An isoleucine, set in a loop between a proline and a glycine alongside a methionine and aspartates, is the most distinctive residue of this site on a bacterial DUF1844 domain-containing protein. The rest of the site is largely helical, mixing nonpolar and charged side chains.

Target sequence: MEKEEQGQALDVFEHAAQSLDVWAAIAWSKLGLSPDIMDGTIGMDLAQAKAAIDIAAAFAGVLETHLDADDRRRVQGLVRDLRINFVQKSTEGT

The binder is a nanobody of 118 residues, starting as: QVQLVETGGGLVQAGGSLRLSCATSGFIFNLQAMGWYRQAPGKERELVASIYVNGNTRYADSVKGRFTISRDNAKNTISLEMNSLKPDDTAVYYCNILPFFVIRRNNWGQGTQVTVSS

Predicted complex (target, then binder):
Amino acid sequence: MEKEEQGQALDVFEHAAQSLDVWAAIAWSKLGLSPDIMDGTIGMDLAQAKAAIDIAAAFAGVLETHLDADDRRRVQGLVRDLRINFVQKSTEGT
Amino acid sequence: QVQLVETGGGLVQAGGSLRLSCATSGFIFNLQAMGWYRQAPGKERELVASIYVNGNTRYADSVKGRFTISRDNAKNTISLEMNSLKPDDTAVYYCNILPFFVIRRNNWGQGTQVTVSS
Repeated sequence: MEKEEQGQALDVFEHAAQSLDVWAAIAWSKLGLSPDIMDGTIGMDLAQAKAAIDIAAAFAGVLETHLDADDRRRVQGLVRDLRINFVQKSTEGT
Repeated sequence: QVQLVETGGGLVQAGGSLRLSCATSGFIFNLQAMGWYRQAPGKERELVASIYVNGNTRYADSVKGRFTISRDNAKNTISLEMNSLKPDDTAVYYCNILPFFVIRRNNWGQGTQVTVSS
């Protein structure tokens, strides 16, 4: 009964998970599939999308053994869906 | 841990005004787009207003011109000013991060009830 309920020191994996959500949001917006988190505009930039997806995938790789099974499955699905949409957008109009 | 606390709801007559507030913690607020959602009885939760990192906003057609979303990055809060309220605006109002995918799927607050009487 002497536990202090104060803030905790930074947990790398918790903050990496929050960053993954941000990089995924950026990736979706650069695919033209959601509003940009900075300004709400919708536009496509496939070079930026690829970079954001690669970053999100790298975070997912670091997190893989630090997430529970449900979150791991959702992260794996997210990265897969981003890659599928990148391929689709890359082949549209060709 | 993400926390979202909505306040400012209440009972108001049609045509009246309310201002909702959302206090946030547990994430990097100034890197996130944020939104206000509402859920009327028997309906799914719907997004009514969005605010982006640079301050730009978007609104659902049903509230455009009547609602104003704002953010205060120094206080990590967002607000919703609601004017010309209608009975159809009656709902529980929630704030949340936009978009949310994996880690934040269950971080909804309790919401704040808005009831607009005719």

Numbering is sequential along each chain and follows no antibody scheme. All structures and binding outcomes are computed predictions, not measurements.

Initially, binder CDR2 lies along the target loop from Pro35 to Gly40, which includes that isoleucine, Ile37. CDR1 reaches target Gln18, and CDR3 meets the helices. This design is the first reference, and each trial's replacements are carried forward only if they improve on the current reference.

## Trial 1

The p.Gly26Ala + p.Asn56Leu + p.Pro99Leu variant is predicted to reduce binding. In the reference, binder Gly26 hydrogen-bonds to target Gln18, binder Asn56 to the backbone of target Asp39, and binder Pro99 rests on target Ala25. Leucine cannot reproduce asparagine's side-chain bond, but the variant has no reliable docked model to test this explanation.

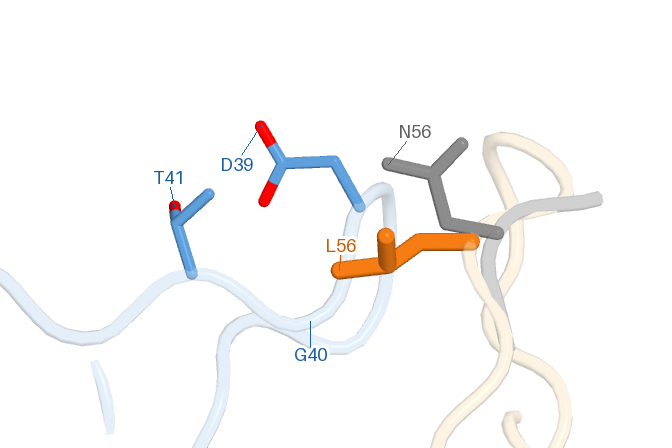
Replacement p.Asn56Leu on the reference pose near target Asp39 and Gly40, with the old side chain gray, the new orange and target residues blue. Here and below, any dashes link polar atoms that lie close in one sampled model; some don't hold up in repeat predictions, and the text doesn't count them.

## Trial 2

If the binder takes on p.Leu31Gln + p.Pro99Phe, its predicted engagement is greatly enhanced. Binder position 31 only grazes target Ile37 before and after. In CDR3, Phe99 keeps the contact with target Ala25 and adds Ile37. A ring bridging helix and loop plausibly explains the gain, although neither replacement is tested alone. Both enter the reference.

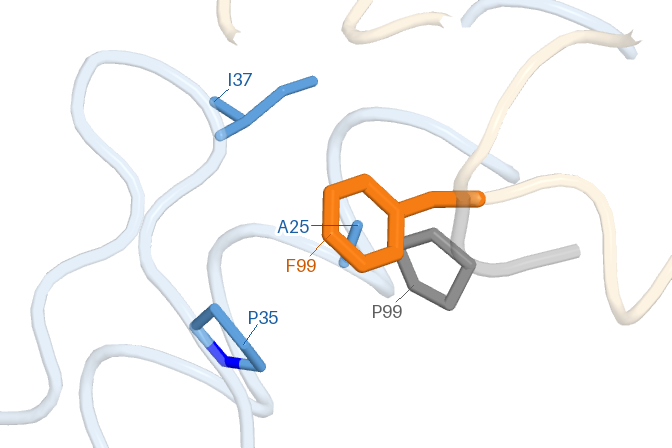
Replacement p.Pro99Phe with target Ala25, Pro35 and Ile37.

## Trial 3

With p.Phe99Trp + p.Ile103Lys, the design is expected to be a far poorer binder. Tryptophan retains target Ile37 but trades Ala25 for Asp21. Lysine gives up isoleucine's packing against target Ala17 and backbone hydrogen bond to target Asp21, suggesting that CDR3 sits less well on the helix.

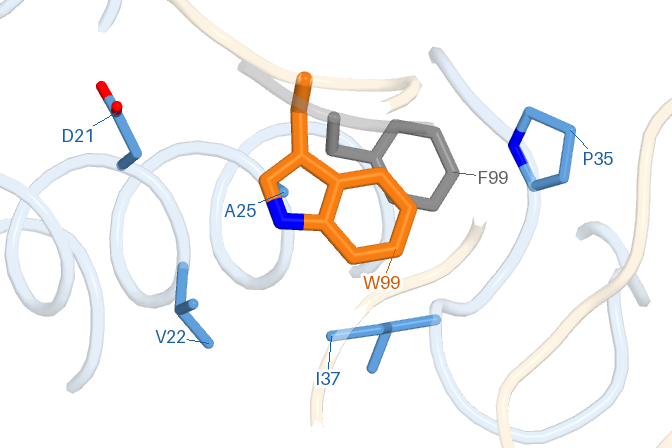
Replacement p.Phe99Trp with target Asp21, Ala25 and Ile37.

## Trial 4

For p.Phe27Thr + p.Val102Phe, the computed verdict is a severely impaired binder. Threonine loses a faint CDR1 contact with target Gln18. Binder Phe102 keeps target Val75 and adds Ala17, Leu67 and Asp71, yet binder Asn56 stops packing against target Asp39. Broader contact in one place need not improve the whole interface.

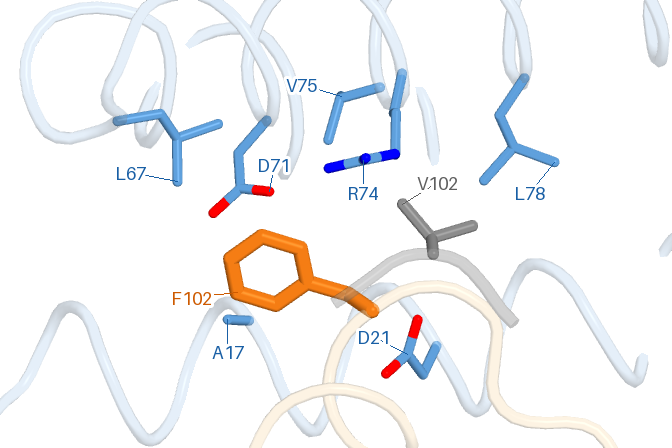
Replacement p.Val102Phe with target Ala17, Leu67, Asp71 and Val75.

## Trial 5

The binder bearing p.Gly26Ala + p.Asn54Ser + p.Phe101Lys + p.Arg104Gln underperforms the reference in prediction. Alanine loses glycine's backbone hydrogen bond to target Gln18, serine holds target Met38 but releases Asp39, and lysine only brushes target Asp21. The losses may outweigh the gains, which include glutamine's contacts with target Gln18 and Asp21.

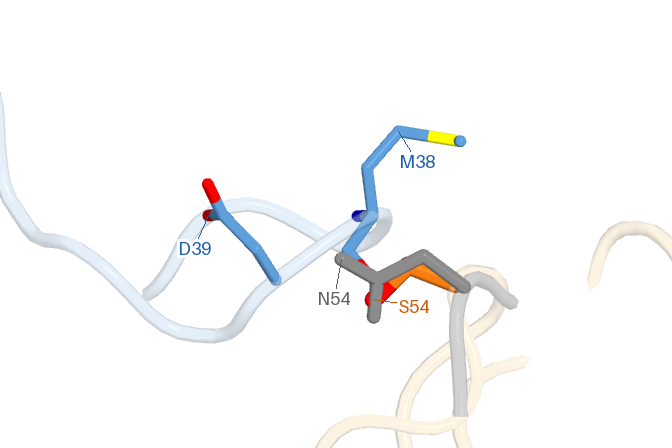
Replacement p.Asn54Ser with target Met38 and Asp39.

## Trial 6

The modelled verdict on p.Gly26Ser + p.Ile28Ser + p.Asn56Met + p.Val102Ile is reduced binding. Binder Ser26 still hydrogen-bonds to target Gln18, but binder Ser28 loses the packing against target His15, and methionine forfeits the bond to target Asp39. Binder Ile102 leaves target Asp21 and Val75 for Leu78. New contacts from the binder's N-terminus apparently do not compensate.

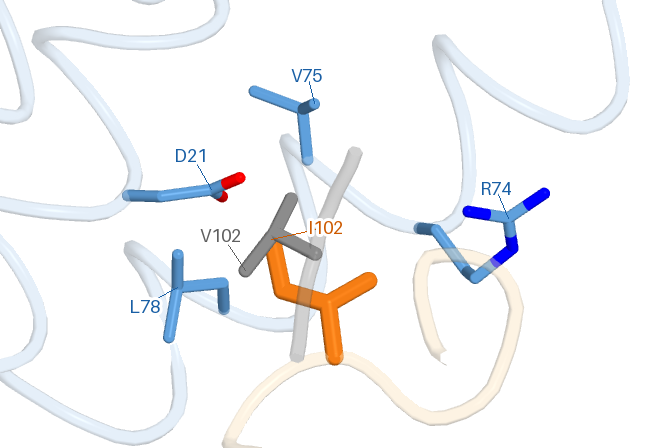
Replacement p.Val102Ile with target Asp21, Val75 and Leu78.

## Trial 7

The predicted effect of p.Phe100His + p.Val102Glu is to reduce binding. Binder position 100 has little contact to lose. Glutamate gains a backbone hydrogen bond to target Arg74 but abandons valine's hold on target Asp21 and Val75. A carboxylate probably fits poorly between an acid and a nonpolar side chain.

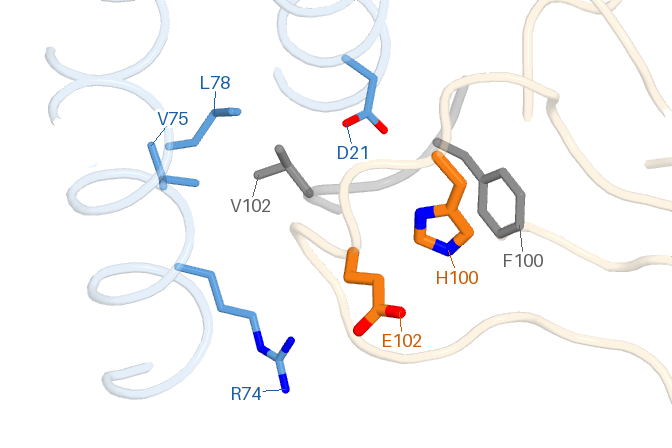
Replacements p.Phe100His + p.Val102Glu with target Asp21, Arg74 and Val75.

## Trial 8

If the binder takes on p.Phe27Tyr + p.Tyr52Gly, its engagement is expected to be greatly impaired. Binder Phe27 is peripheral, whereas Tyr52 in CDR2 covers target Pro35, Ile37, Asp39 and Gly40. Removing that broad ring is the likelier cause, though the variant cannot be placed with confidence.

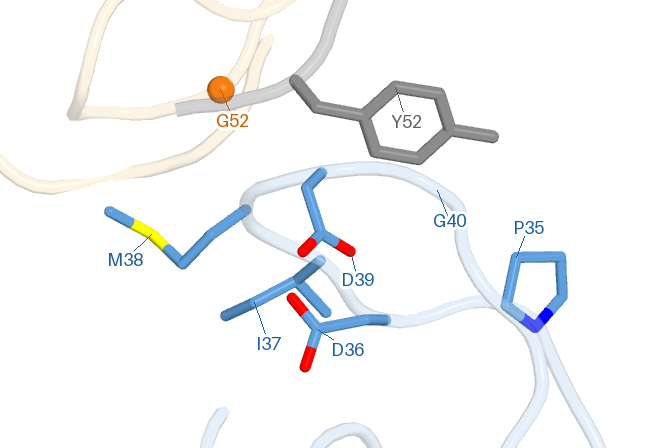
Replacement p.Tyr52Gly with the target loop from Pro35 to Gly40.

## Trial 9

With p.Gly26Thr + p.Tyr52His + p.Val102Trp, the prediction is a far poorer binder. No dependable pose emerges. Histidine offers the target loop a smaller, more polar ring, threonine may restrict the backbone that bonds to target Gln18, and tryptophan may crowd target Asp21 and Val75.

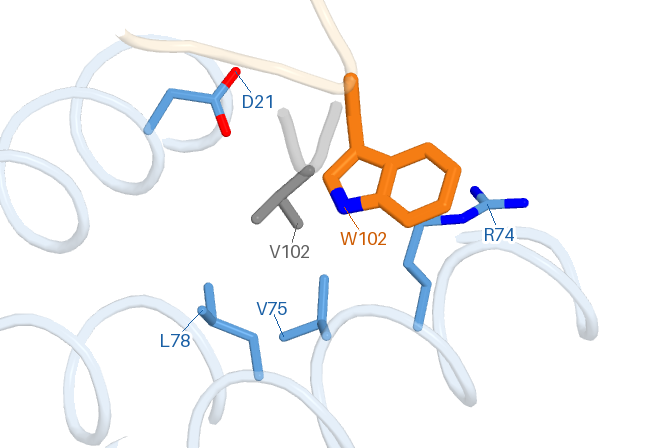
Replacement p.Val102Trp on the reference pose with target Asp21, Arg74, Val75 and Leu78.

## Trial 10

For p.Phe27Leu + p.Tyr52Met + p.Asn54Asp + p.Phe100Leu, the computed verdict is a severely impaired binder. Its placement is again uncertain. Both phenylalanines scarcely meet the target in the reference, so suspicion falls on CDR2, which loses its ring and gains a negative charge beside target Asp39.

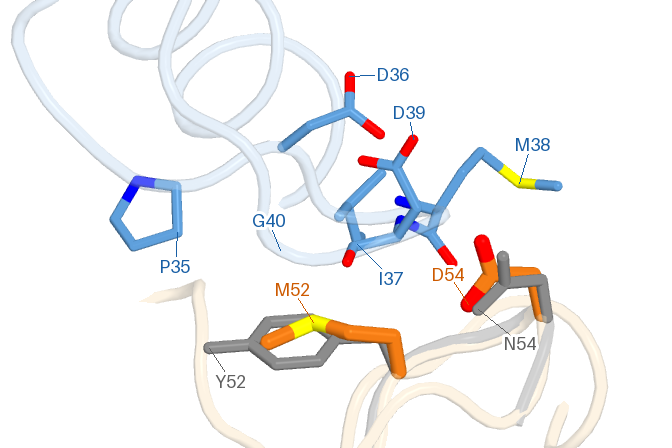
Replacements p.Tyr52Met + p.Asn54Asp on the reference pose with target Pro35 through Gly40.

## Trial 11

The binder bearing p.Gln32Asn + p.Val53Ile + p.Arg58Lys is predicted to outperform the reference. Asparagine remains marginal near target Val22. Isoleucine preserves the backbone pairing with target Ile37 and Met38 while offering them more nonpolar surface. Lysine keeps the hydrogen bond to the backbone of target Gly40 and now also lies against it. Elsewhere, binder Arg104 gains a salt bridge and backbone bond to target Asp21. Any of these changes may contribute, and all three replacements are carried forward.

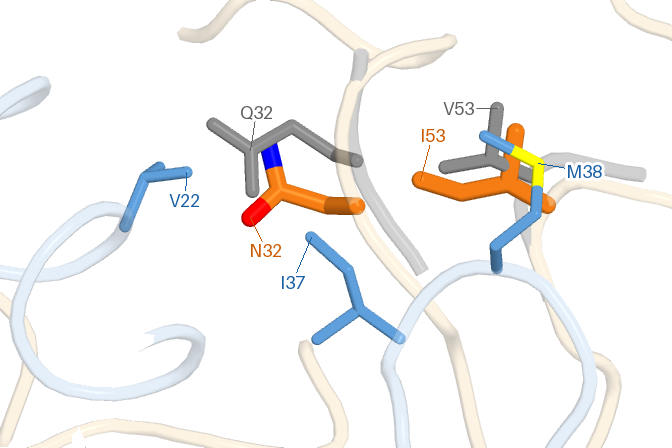
Replacements p.Gln32Asn + p.Val53Ile with target Val22, Ile37 and Met38.

## Trial 12

The modelled verdict on p.Asn32Gly + p.Ile53Glu + p.Asn56Asp is sharply reduced binding. Without a trustworthy pose, the explanation rests on the reference, where binder Asn32 hardly participates. Glutamate would put charge against nonpolar target Ile37 and Met38, and aspartate could be repelled by target Asp39.

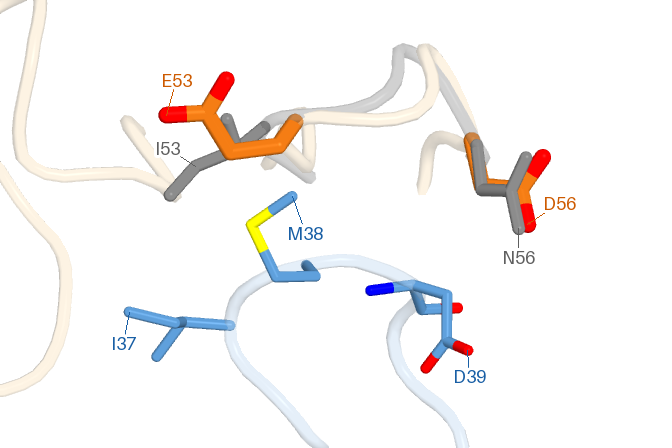
Replacements p.Ile53Glu + p.Asn56Asp with target Ile37, Met38 and Asp39.

## Trial 13

The p.Asn56Ser + p.Phe101Met + p.Val102Asn + p.Ile103Val variant is expected to reduce binding. Serine drops the hydrogen bond to target Asp39. Binder Phe101, in the current reference, spans target Asp21, Ala24, Ala25, Trp28 and Leu78, of which methionine retains only Trp28. Asparagine releases the target altogether, and valine loses target Ala17. The pose shifts, perhaps because CDR3 offers less nonpolar bulk.

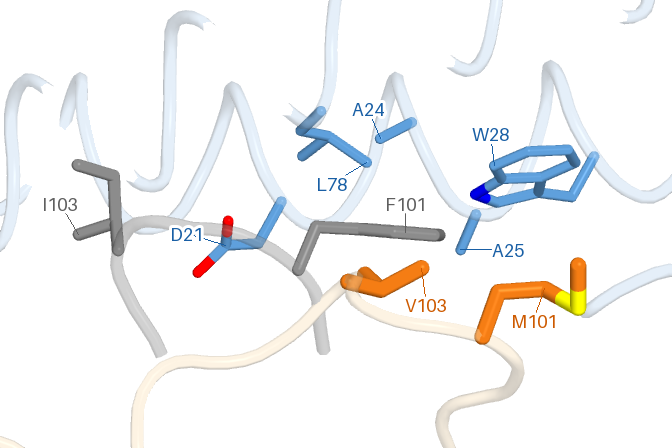
Replacements p.Phe101Met + p.Ile103Val, with the reference laid onto the new pose, near target Asp21, Trp28 and Leu78.

## Trial 14

If the binder takes on p.Ile28Asn + p.Asn54Thr + p.Phe99Tyr + p.Ile103Val, its predicted engagement is impaired. Tyrosine keeps target Ala25 and Ile37 and hydrogen-bonds to the backbone of target Pro35. However, asparagine loses target His15, threonine loses target Asp39, and valine exchanges target Asp21 for Leu67. These scattered losses may add up.

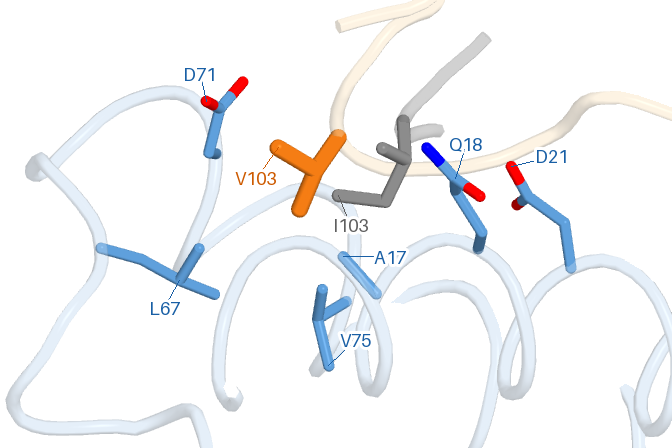
Replacement p.Ile103Val with target Ala17, Asp21 and Leu67.

## Trial 15

With p.Phe100Pro + p.Phe101Ser + p.Ile103Leu + p.Arg105Pro, the prediction is a better binder. Serine exchanges phenylalanine's broad packing for a hydrogen bond to target Asp21, and leucine settles against target Asp71 and Val75 instead of Ala17 and Asp21. Replacing binder Arg105 removes a salt bridge to target Asp71, but also a like charge near target Arg74. Binder Arg104 now pairs with target Asp71 rather than Asp21. The prolines make little or no contact and may stiffen CDR3. The contacts alone do not settle why this combination helps, and the whole set enters the reference.

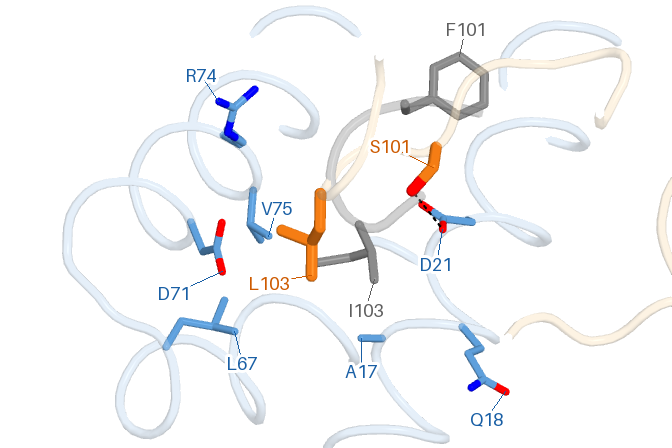
Replacements p.Phe101Ser + p.Ile103Leu with target Asp21, Asp71 and Val75.

## Trial 16

For p.Phe27His + p.Leu103Asp, the computed verdict is a severely impaired binder. Histidine makes no lasting contact, and aspartate leaves leucine's place against target Asp71 and Val75, plausibly through repulsion and lost nonpolar packing. The pose shifts, separating binder Phe99 from target Ala25 and breaking binder Gly26's bond to target Gln18.

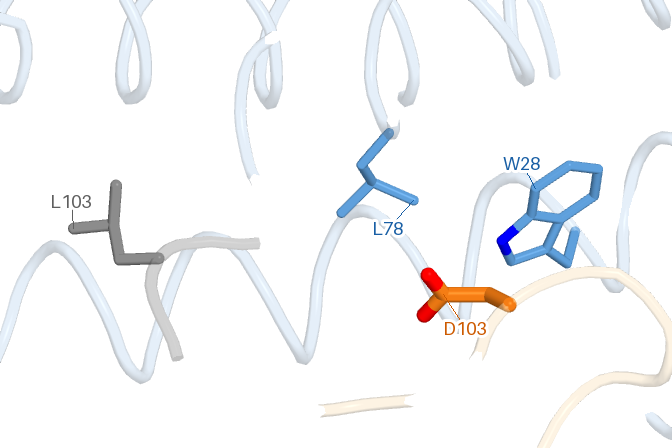
Replacement p.Leu103Asp, with the reference laid onto the new pose, near target Trp28 and Leu78.

## Trial 17

The binder bearing p.Asn32Gly + p.Asn54Asp + p.Arg104Glu is predicted to fall far below the reference. Glycine loses only a glancing contact with target Val22. Aspartate preserves the backbone pairing with target Met38 but brings its charge close to target Asp39, while glutamate forfeits the salt bridge to target Asp71. Both acids suggest an electrostatic penalty.

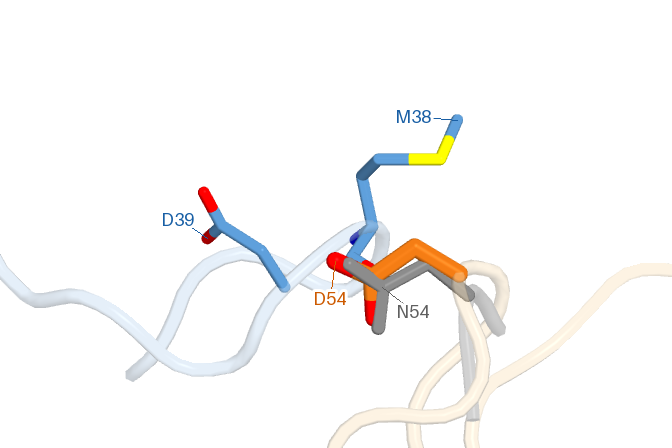
Replacement p.Asn54Asp with target Met38 and Asp39.

## Trial 18

The modelled verdict on p.Asn54Val + p.Ser101Val + p.Pro105Trp is sharply reduced binding. Binder Val54 keeps the contacts with target Met38 and Asp39. Binder Val101 loses the hydrogen bond to target Asp21, although tryptophan supplies another and leans on target Gln18. Binder Ile28 releases target Gln18, and binder Val102 releases target Val75. These exchanges only partly explain so large a decline.

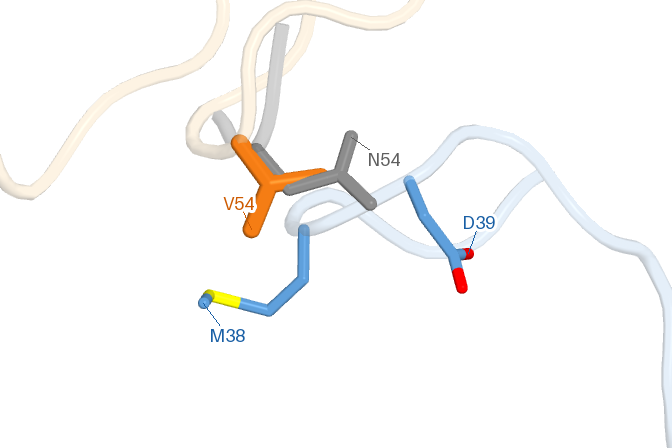
Replacement p.Asn54Val with target Met38 and Asp39.

## The resulting design

The best design is that of trial 15, predicted to bind far better than the start, with a confidently modelled interface. It carries p.Leu31Gln + p.Gln32Asn + p.Val53Ile + p.Arg58Lys + p.Pro99Phe + p.Phe100Pro + p.Phe101Ser + p.Ile103Leu + p.Arg105Pro.

Final sequence: QVQLVETGGGLVQAGGSLRLSCATSGFIFNQNAMGWYRQAPGKERELVASIYINGNTKYADSVKGRFTISRDNAKNTISLEMNSLKPDDTAVYYCNILFPSVLRPNNWGQGTQVTVSS

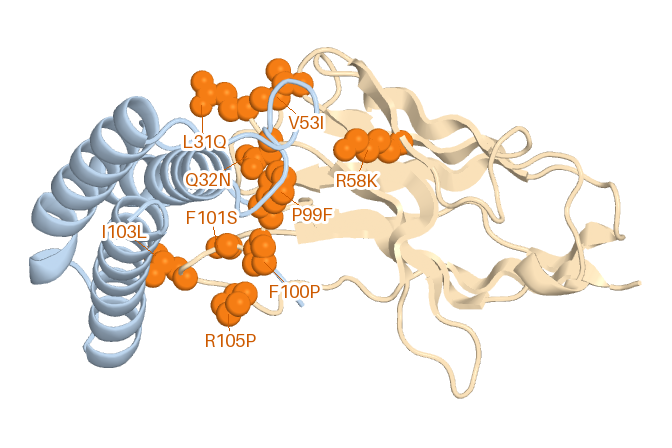
The final complex, with the target pale blue, the binder pale orange and side chains that differ from the start as orange spheres.

Because replacements always come in groups, preferences at single positions are inferences. Along the target loop, the predictions favor a CDR2 with an aromatic Tyr52, a nonpolar Ile53, neutral amides at Asn54 and Asn56, and Lys58 reaching target Gly40. Binder Phe99 joins that loop to the helix with a nonpolar ring, while binder Gly26 and Ile28 hold the edge at target His15 and Gln18.

On the helices, the predictions favor a small polar binder Ser101 facing target Asp21, aliphatic binder Val102 and Leu103 around target Val75, and a positive binder Arg104 beside target Asp71. They disfavor removing the binder's tyrosine at 52, replacing its glycine at 26 or enlarging its valine at 102. They also consistently disfavor variants that bring acidic side chains toward target Asp21, Asp39 or Asp71.